# Designing a minibinder against a Chloroflexota glutaredoxin

The target chain ends in a methionine, and this flexible, sulfur-containing side chain lies inside the binding site. Around it are greasy strand residues, two acidic helix residues and, further off, a loop carrying arginines. The target was a glutaredoxin from Chloroflexota, and the sequence shown may be only one domain of it.

Target sequence: MNARKQRIGAEEAWQMLSQAKEVYVVNGRKIQHWQPDETNKEAILAKAIGRSGNLRAPTIKIGDSYIVGFNEALYEEMM

The binder was an 82-residue minibinder.

Starting design: MKKKVIKLLKRLNKKALKKGIKDSTFYLGGNGVPIIPNEKYFIVYFSVVSLEDFDDDPEAREFGKEFYELAKEDSSYVIKIR

Folding the sequences together gives this model.
Amino acid sequence: MNARKQRIGAEEAWQMLSQAKEVYVVNGRKIQHWQPDETNKEAILAKAIGRSGNLRAPTIKIGDSYIVGFNEALYEEMM
Amino acid sequence: MKKKVIKLLKRLNKKALKKGIKDSTFYLGGNGVPIIPNEKYFIVYFSVVSLEDFDDDPEAREFGKEFYELAKEDSSYVIKIR
């Protein structure tokens, strides 16, 4: 039983991420973060978009923040 | 039920209730999966999960697979809080 599938490409990802107050991007043990705006858009997308050309999974929205990538401890901290 | 995803969601539910967070959303290669905190049940609405968008990280991929299996069973999934 599936809902409509919608891939989140770079343009749609930016529409989502740019609305947040904080964007965190996880790469292994490294965590980077930004307050998104036009000056850091390219840097954010370079890290948030995967090889598929789509927003990396998992991505979680908690309050006014997005976390791109998997980090269980970060999820619990930000919640 | 012994799934790692369910254990994580239960912990997040407890924290969300304490902090008054109304909801959160997981994006798993497609539609968002809303997670609505509740004292008796943890409600997860249906999701389309695309494993292609996951990093090669084994923990991330296992998380995605468990969500994928849950989404196959129902358009919504209620997790009872004990």
């Amino acid at each position: 039983m599936n809902a409509r599938k919608q891939r989140i490409g770079a343009e749609e990802a930016w529409q989502m991420l740019s609305q947040a107050k904080e964007v965190y991007v996880v790469n292994g043990r490294k965590i980077q973060h930004w307050q998104p705006d036009e000056t850091n858009k390219e840097a954010i997308l370079a890290k948030a978009i995967g090889r598929s050309g789509n927003l990396r999974a998992p991505t979680i929205k908690i309050g006014d923040s997005y976390i791109v990538g998997f980090n269980e401890a970060l999820y619990e901290e930000m919640m | 039920m012994k799934k790692k995803v369910i254990k994580l969601l239960k912990r997040l539910n407890k924290k969300a209730l304490k902090k008054g967070i109304k909801d959160s959303t997981f994006y798993l290669g497609g539609n968002g999966v809303p997670i609505i905190p509740n004292e008796k049940y943890f409600i997860v609405y249906f999701s389309v999960v695309s494993l292609e968008d996951f990093d090669d990280d084994p923990e991330a991929r296992e998380f995605g697979k468990e969500f994928y299996e849950l989404a196959k069973e129902d358009s919504s999934y209620v997790i009872k809080i004990r």

Both the structures and the effects described here were computed, by predicting each complex and judging its interface; nothing was measured. Each mutant was built on the best design so far, and its substitutions were kept only if binding was predicted to improve.

## The first helix, the first strand and the arginine loop

The first mutant combined Leu8Gln + Thr25Val + Phe54Leu. In the binder, Leu8 on helix 1 packed against the target's Glu72 and Glu76, Thr25 paired backbone to backbone with Lys61, and Phe54 covered Ala57 and Pro58. The triple mutant's affinity probably sank far below that of the starting design, which was retained. The model found no reliable placement for the new side chains. Polar Gln8 may have suited a greasy contact poorly, but the three effects cannot be separated.

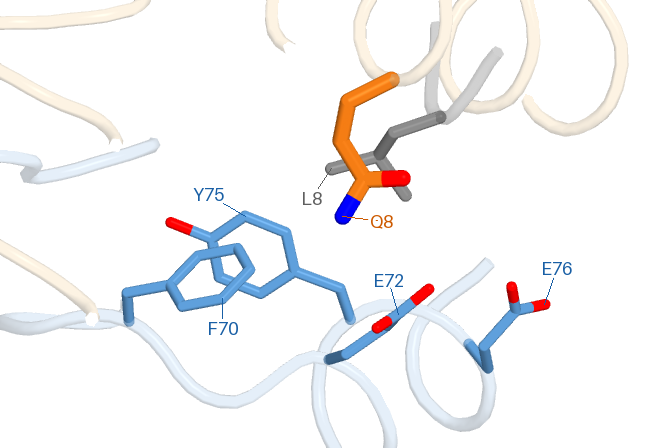
Close-up of Leu8Gln, with the old side chain in gray, the new one in orange and the target's Phe70, Glu72, Tyr75 and Glu76 in blue. Dashes in these pictures mark polar contacts in a single prediction; the text counts only contacts that most of the models share.

Next came Tyr27Glu + Phe46Val + Ser75Phe. The binder's Tyr27 packed on the target's Met16, Thr59 and Tyr66 and shared a backbone pairing with Thr59; Phe46 and Ser75 had no lasting target contact. What was modeled here appeared to impair binding, and the starting design stayed in place. No trustworthy contacts could be read for the mutant. A likely reason is that Glu27 put a charge where an aromatic ring had packed.

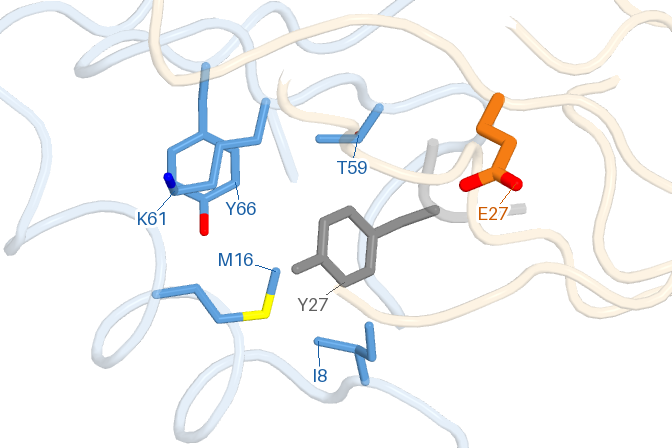
Close-up of Tyr27Glu, laid onto the earlier design's pose, with the target's Ile8, Met16, Thr59, Lys61 and Tyr66.

Ser24Ile + Ser75Lys followed. Ser24, on the binder's first strand, packed on the target's Ile62, while Ser75 touched nothing steadily. With both substitutions included, the binder was predicted to outbind the starting design by a wide margin, and it became the best design so far. Ile24 now packed on Ile60 and Met79, though Ala16 lost its contact with Met79. The larger, greasier side chain probably suited this patch better than serine; Lys75 still made no steady contact.

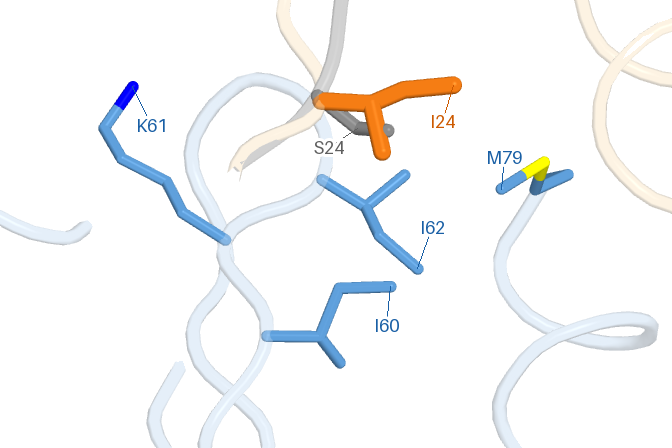
Close-up of Ser24Ile, with the target's Ile60, Lys61, Ile62 and Met79.

Phe42Ile + Val48Lys was built on that design. Phe42 had no steady target contact, and Val48, in a loop, only brushed the target's Gln6. What the pair did to predicted binding was improve it, so both substitutions were carried forward. The contacts do not explain why: Ile42 remained without a partner, Lys48 sat near the like-charged Arg4, and the binder's Asp53 lost its salt bridge with Arg7.

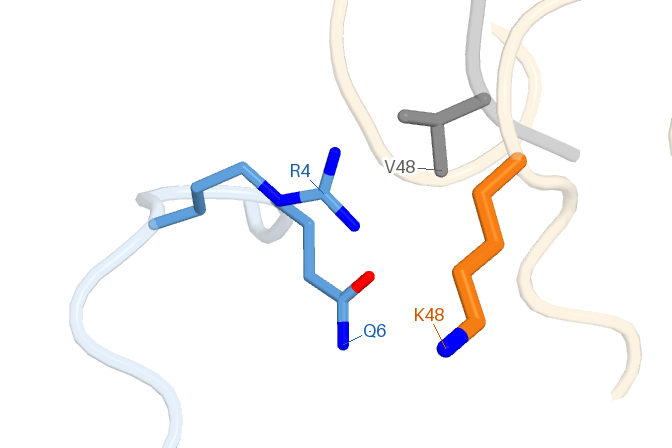
Close-up of Val48Lys, with the target's Arg4 and Gln6.

## The acidic loop and the second helix

The following mutant carried Glu52Asp + Phe54Trp + Phe63Gln. Glu52 formed a salt bridge with the target's Arg7, Phe54 packed on Ala57 and Pro58, and Phe63, on helix 2, packed on Phe70. Against the target, this mutant was predicted to perform far worse than the best design so far, which was kept. Trp54 and Gln63 retained their partners, but Asp52 lost Arg7 and instead made a hydrogen bond to Ser52 through its own backbone. Aspartate's shorter side chain may have cost the salt bridge. The binder's Glu59 and Ala60 also came away from Phe70.

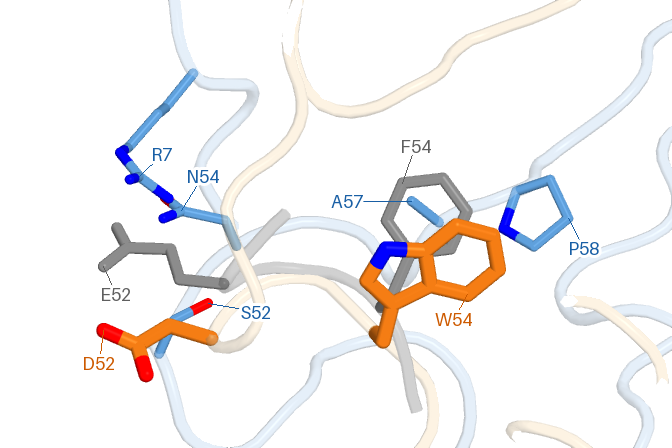
Close-up of Glu52Asp and Phe54Trp, with the target's Arg7, Ser52, Asn54, Ala57 and Pro58.

Ile24Gln + Gly29Ser + Pro37Ile returned to the first strand. Ile24 packed on the target's Ile60 and Met79, Gly29 made light contact with Gln6, Arg7 and Ala57, and Pro37 had no steady partner. The mutant's affinity probably fell far below that of the best design so far, which was unchanged. Its pose was too uncertain to read contacts from. Polar Gln24 in a greasy patch is one plausible cause among the three substitutions.

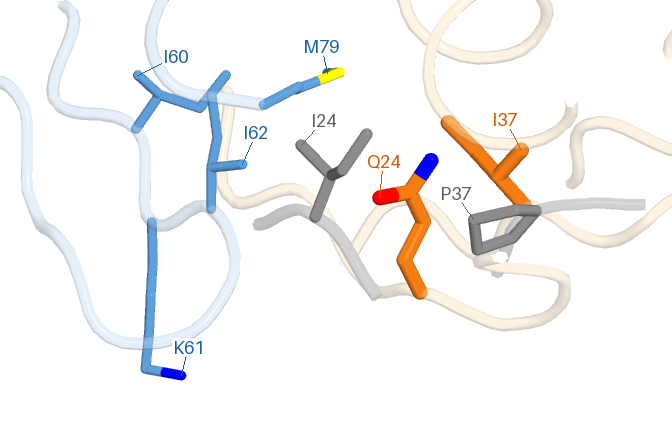
Close-up of Ile24Gln and Pro37Ile, laid onto the earlier design's pose, with the target's Ile60, Lys61, Ile62 and Met79.

In Leu28Ile + Asp53Glu + Glu59Gln, the old residues were Leu28, packed on the target's Pro58; Asp53, hydrogen bonded to Ser52 and Asn54 and paired through its backbone with Ala57; and Glu59, packed on Phe70. The modeled combination appeared to impair binding severely, and it was not adopted. Yet all three new residues kept those contacts, and Glu53 also packed on Asn54. The contacts therefore leave the loss unexplained.

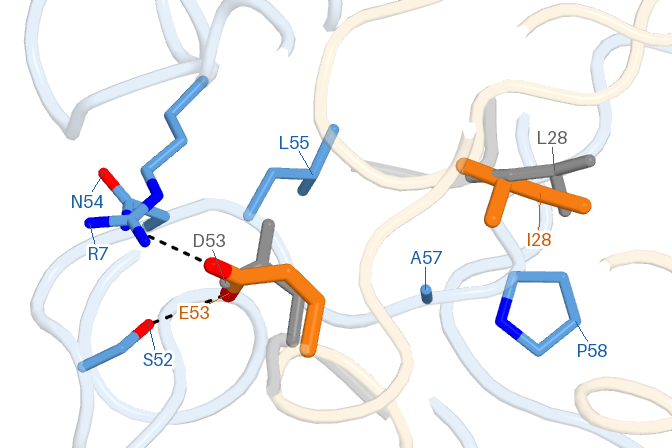
Close-up of Asp53Glu and Leu28Ile, with the target's Arg7, Ser52, Asn54, Leu55, Ala57 and Pro58.

Lys15Gln + Ile24Val + Phe63Met touched three surfaces at once. Lys15 packed on the target's Met79, Ile24 on Ile60 and Met79, and Phe63 on Phe70. With these substitutions the binder was predicted to track the best design so far closely, so they were not carried forward. Gln15 and Met63 kept their partners, while Val24 packed on Ile62 instead. Valine is smaller but still greasy, which may be why it was tolerated in this combination. The binder's Lys4 and Lys7 gained salt bridges with Glu72, while Leu8 lost its packing there.

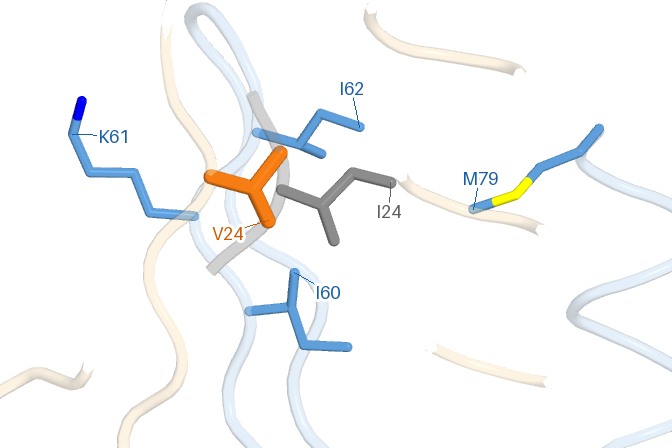
Close-up of Ile24Val, with the target's Ile60, Lys61, Ile62 and Met79.

Phe54Met + Phe63Pro altered two aromatic residues, Phe54 on the target's Ala57 and Pro58 and Phe63 on Phe70. What this mutant did to predicted binding was reduce it greatly, and the best design so far remained. Met54 kept only Ala57, and Pro63 still packed on Phe70, but Glu59 and Ala60 no longer did. Proline generally fits poorly within a helix, which may have contributed. The binder's Phe67 gained contacts with Pro58 and Phe70.

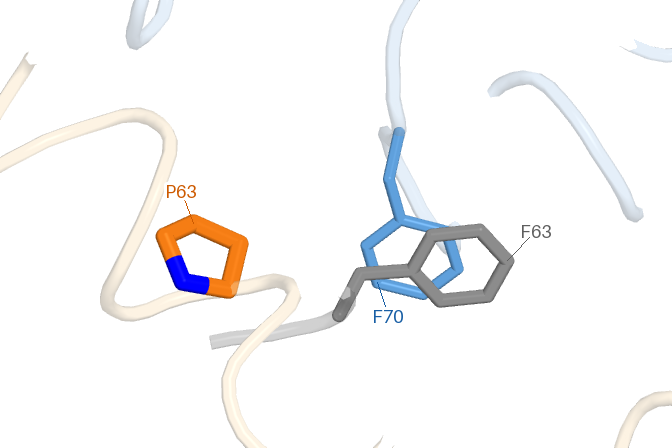
Close-up of Phe63Pro, with the old binder laid onto the new pose and the target's Phe70.

## The charged face of helix 1 and the neighboring strand

Leu8Lys + Arg11Glu changed the charge pattern on helix 1, where Leu8 packed on the target's Glu72 and Arg11 formed a salt bridge with Glu76. Against the target, the mutant was predicted to perform far worse than the best design so far and was set aside. Lys8 gained salt bridges with Glu72 and Glu76, but Glu11 now faced Glu76 with the same charge. That repulsion probably outweighed the gain, although the substitutions were never tested apart.

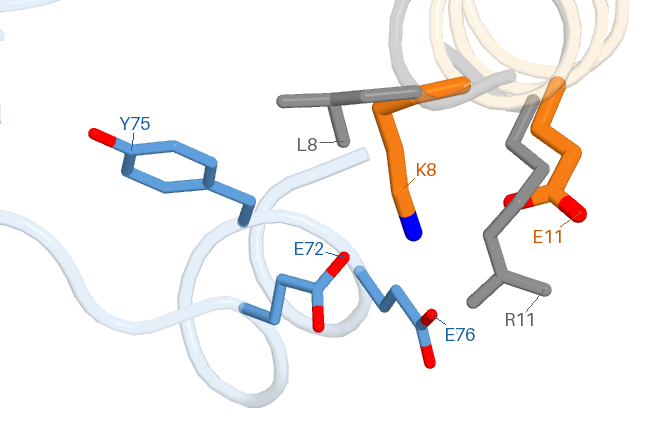
Close-up of Leu8Lys and Arg11Glu, with the target's Glu72, Tyr75 and Glu76.

Phe26Glu + Phe54Leu replaced two rings, Phe26 on the target's Ile60 and Phe54 on Ala57 and Pro58. The mutant's affinity probably dropped far below that of the best design so far, which stood. No dependable pose emerged. A charged Glu26 beside greasy Ile60 is a likely contributor, with Leu54 a possible second.

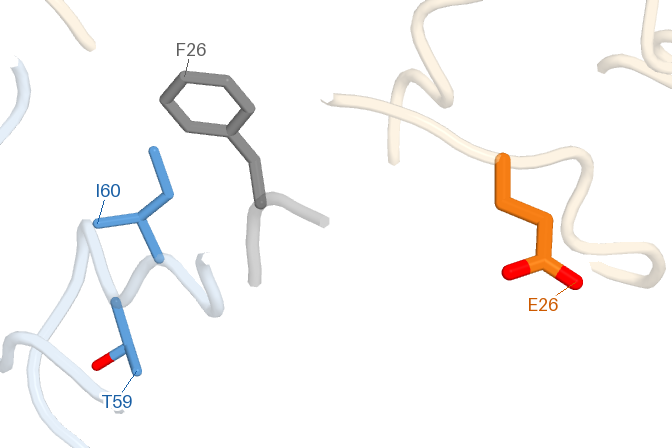
Close-up of Phe26Glu, laid onto the earlier design's pose, with the target's Thr59 and Ile60.

Tyr27Phe + Phe54Val came next. Tyr27 packed on the target's Met16, Thr59 and Tyr66, and Phe54 again covered Ala57 and Pro58. The modeled pair appeared to impair binding, and neither substitution was kept. Phe27 retained every listed contact, including the backbone pairing with Thr59, whereas Val54 only grazed Ala57. The smaller Val54 may account for part of the loss. Asp53 regained its salt bridge with Arg7 but lost its hydrogen bond to Asn54.

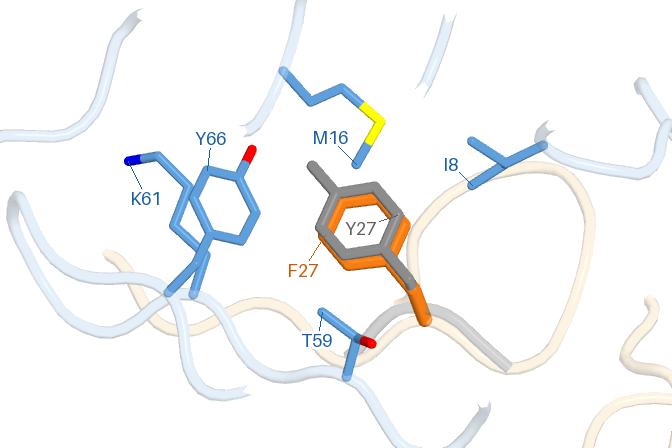
Close-up of Tyr27Phe, with the target's Ile8, Met16, Thr59, Lys61 and Tyr66.

Lys15Leu + Ile24Val + Gly29Gln started from Lys15 on the target's Met79, Ile24 on Ile60 and Met79, and Gly29 lightly touching Gln6, Arg7 and Ala57. With all three included, the binder was predicted to underperform the best design so far by a wide margin, and the latter was retained. Leu15 packed on Ile62 and Met79, Val24 on Ile62, and Gln29 packed on Gln6 and paired with its backbone. These added contacts do not explain the loss, though Lys19 did lose Met79.

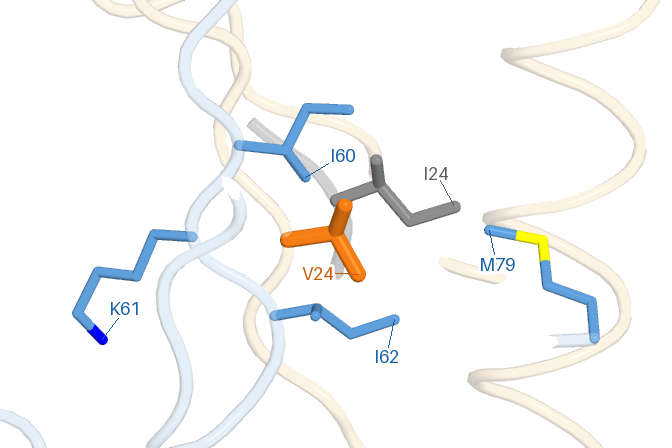
Close-up of Ile24Val in the mutant with Lys15Leu and Gly29Gln, with the target's Ile60, Lys61, Ile62 and Met79.

## Position 24 and the strand core

Ile24Gln + Gly29Ser repeated two earlier substitutions without Pro37Ile. Ile24 packed on the target's Ile60 and Met79, and Gly29 lightly touched the arginine loop. What the pair did to predicted binding was reduce it greatly, so the best design so far held. Gln24 merely brushed Lys61, and Ser29 merely brushed Gln6. The polar side chain probably wasted the greasy patch, and the large loss evidently did not require Pro37Ile.

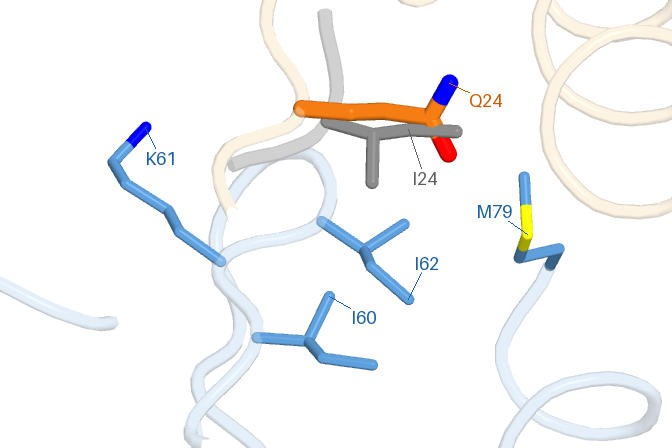
Close-up of Ile24Gln in the mutant with Gly29Ser, with the target's Ile60, Lys61, Ile62 and Met79.

Ile24Arg + Glu59Phe paired the same strand position with Glu59, which packed on the target's Phe70. Against the target, this mutant was predicted to perform far worse than the best design so far, and it was dropped. No confident contacts could be assigned. The charge of Arg24 in a greasy patch is a plausible cause, but Phe59 cannot be excluded.

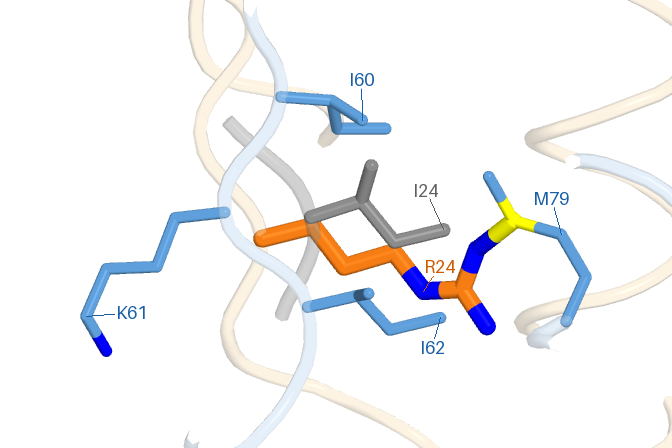
Close-up of Ile24Arg, with the target's Ile60, Lys61, Ile62 and Met79.

Ile24Arg + Phe26Tyr + Tyr27Leu altered three residues of the binder's first strand, which together packed on the target's Met16, Thr59, Ile60, Tyr66 and Met79. The mutant's affinity probably fell far below that of the best design so far, which was kept. The whole pose moved. Arg24 packed on Ile62, Tyr26 kept Ile60, and Leu27 kept Met16 and Thr59 but not Tyr66. Charge at position 24 and the missing ring at 27 may both have hurt.

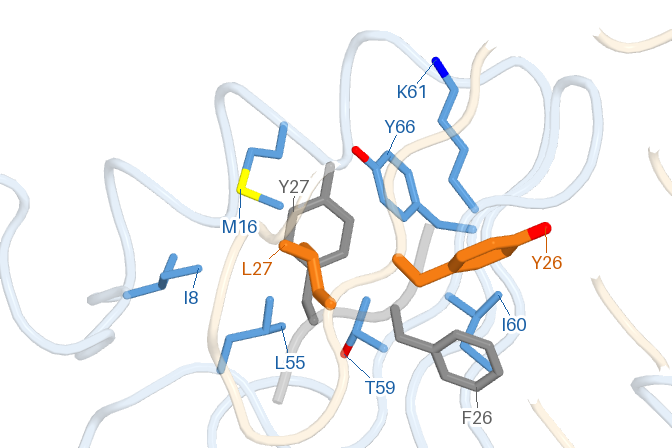
Close-up of Tyr27Leu and Phe26Tyr, with the target's Ile8, Met16, Leu55, Thr59, Ile60, Lys61 and Tyr66.

Leu12Tyr + Tyr27Met changed Leu12, packed on the target's Tyr75 and Met79, and Tyr27, packed on Met16, Thr59 and Tyr66. The modeled mutant appeared to impair binding severely and was not carried forward. Tyr12 reached more of the target, adding Ile60, Ile62 and Ile67, but Met27 lost Tyr66. Loss of the aromatic ring at position 27 may have mattered more than the added packing.

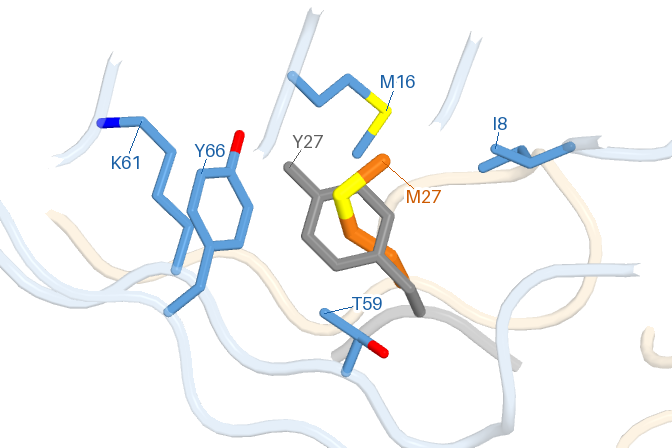
Close-up of Tyr27Met, with the target's Ile8, Met16, Thr59, Lys61 and Tyr66.

## The outer edges of the interface

Leu8Ala + Gly29Ala changed Leu8, packed on the target's Glu72, and Gly29, lightly touching Gln6, Arg7 and Ala57. With both included, the binder was predicted to underperform the best design so far, which remained. Ala8 made only faint contact with Phe70, Glu72 and Tyr75, probably because its side chain is so small. Lys19 and Ile24 also lost Met79, while Leu12 gained Ile60.

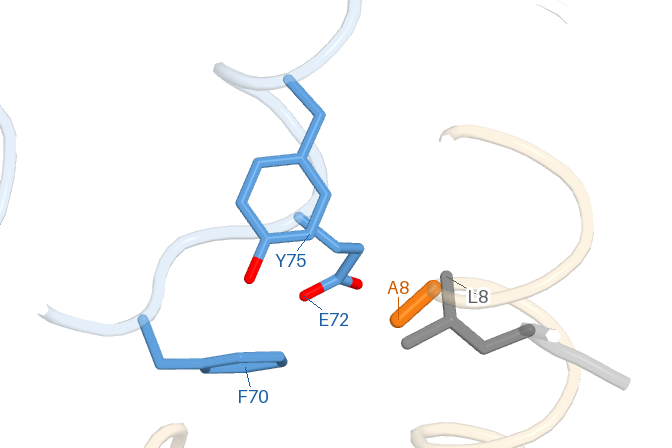
Close-up of Leu8Ala, with the target's Phe70, Glu72 and Tyr75.

Pro37Phe + Tyr41Glu + Phe67Met changed three binder residues that had no steady target contact. What this mutant did to predicted binding was improve it, and all three substitutions were adopted. Phe37 now packed on the target's Met79, a plausible gain for a large aromatic side chain, while Glu41 and Met67 remained without partners. Arg11 and Leu12 also packed on Glu76, and Ile24 added Ile62. The share of each substitution is unknown.

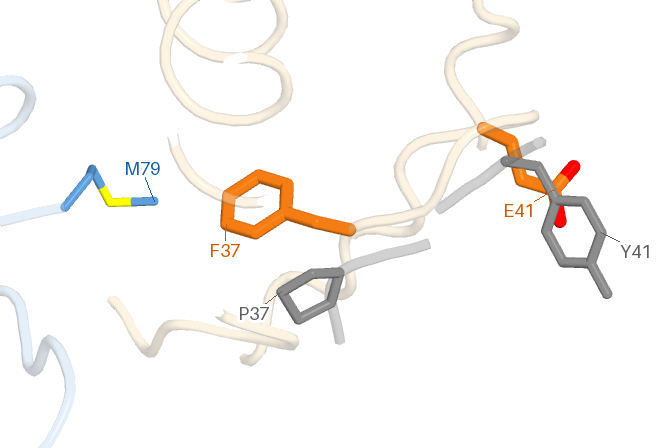
Close-up of Pro37Phe and Tyr41Glu, with the target's Met79.

This last mutant was the overall best, predicted to bind far better than the starting design. It combined Ser24Ile, Pro37Phe, Tyr41Glu, Phe42Ile, Val48Lys, Phe67Met and Ser75Lys.

Final design: MKKKVIKLLKRLNKKALKKGIKDITFYLGGNGVPIIFNEKEIIVYFSKVSLEDFDDDPEAREFGKEMYELAKEDKSYVIKIR

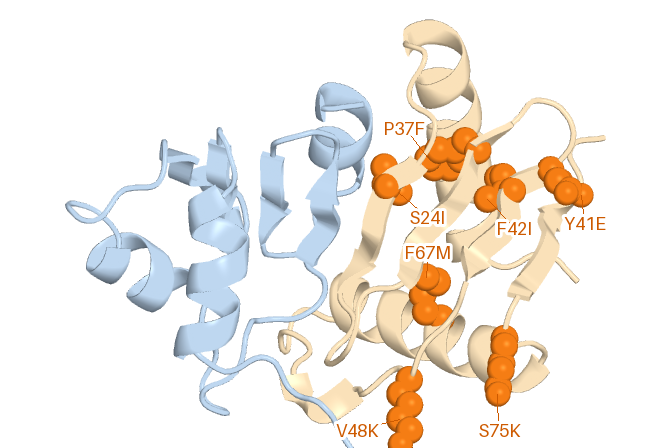
The whole final complex, with the target in pale blue, the binder in pale orange and the side chains that differ from the start as orange spheres.

## What this target wants from a binder

The predictions favor a greasy side chain at binder position 24, facing the target's Ile60, Ile62 and Met79. Isoleucine was present in both later gains; valine held level in one combination and failed in another, while every mutant with glutamine or arginine there fell far behind. Phenylalanine at position 37 appears to extend this patch over Met79.

At position 27, an aromatic residue is the safest choice beside Met16 and Tyr66. Even the phenylalanine mutant lost ground, but it also carried Phe54Val. Phe54 itself is best kept over Ala57 and Pro58, since leucine, tryptophan, methionine and valine all appeared in weaker combinations. Phe26 likewise merits caution, especially against a negative charge beside Ile60.

On helix 1, the predictions favor leucine at position 8 and a positive charge at position 11, opposite Glu72 and Glu76. In the arginine loop, they favor keeping Glu52 and Asp53 near Arg7, Ser52 and Asn54. Near Phe70, position 63 accepted methionine in a mutant that held level, whereas glutamine and proline occurred only in losing ones. Most of these substitutions were tested in company, so the lessons for single positions remain provisional.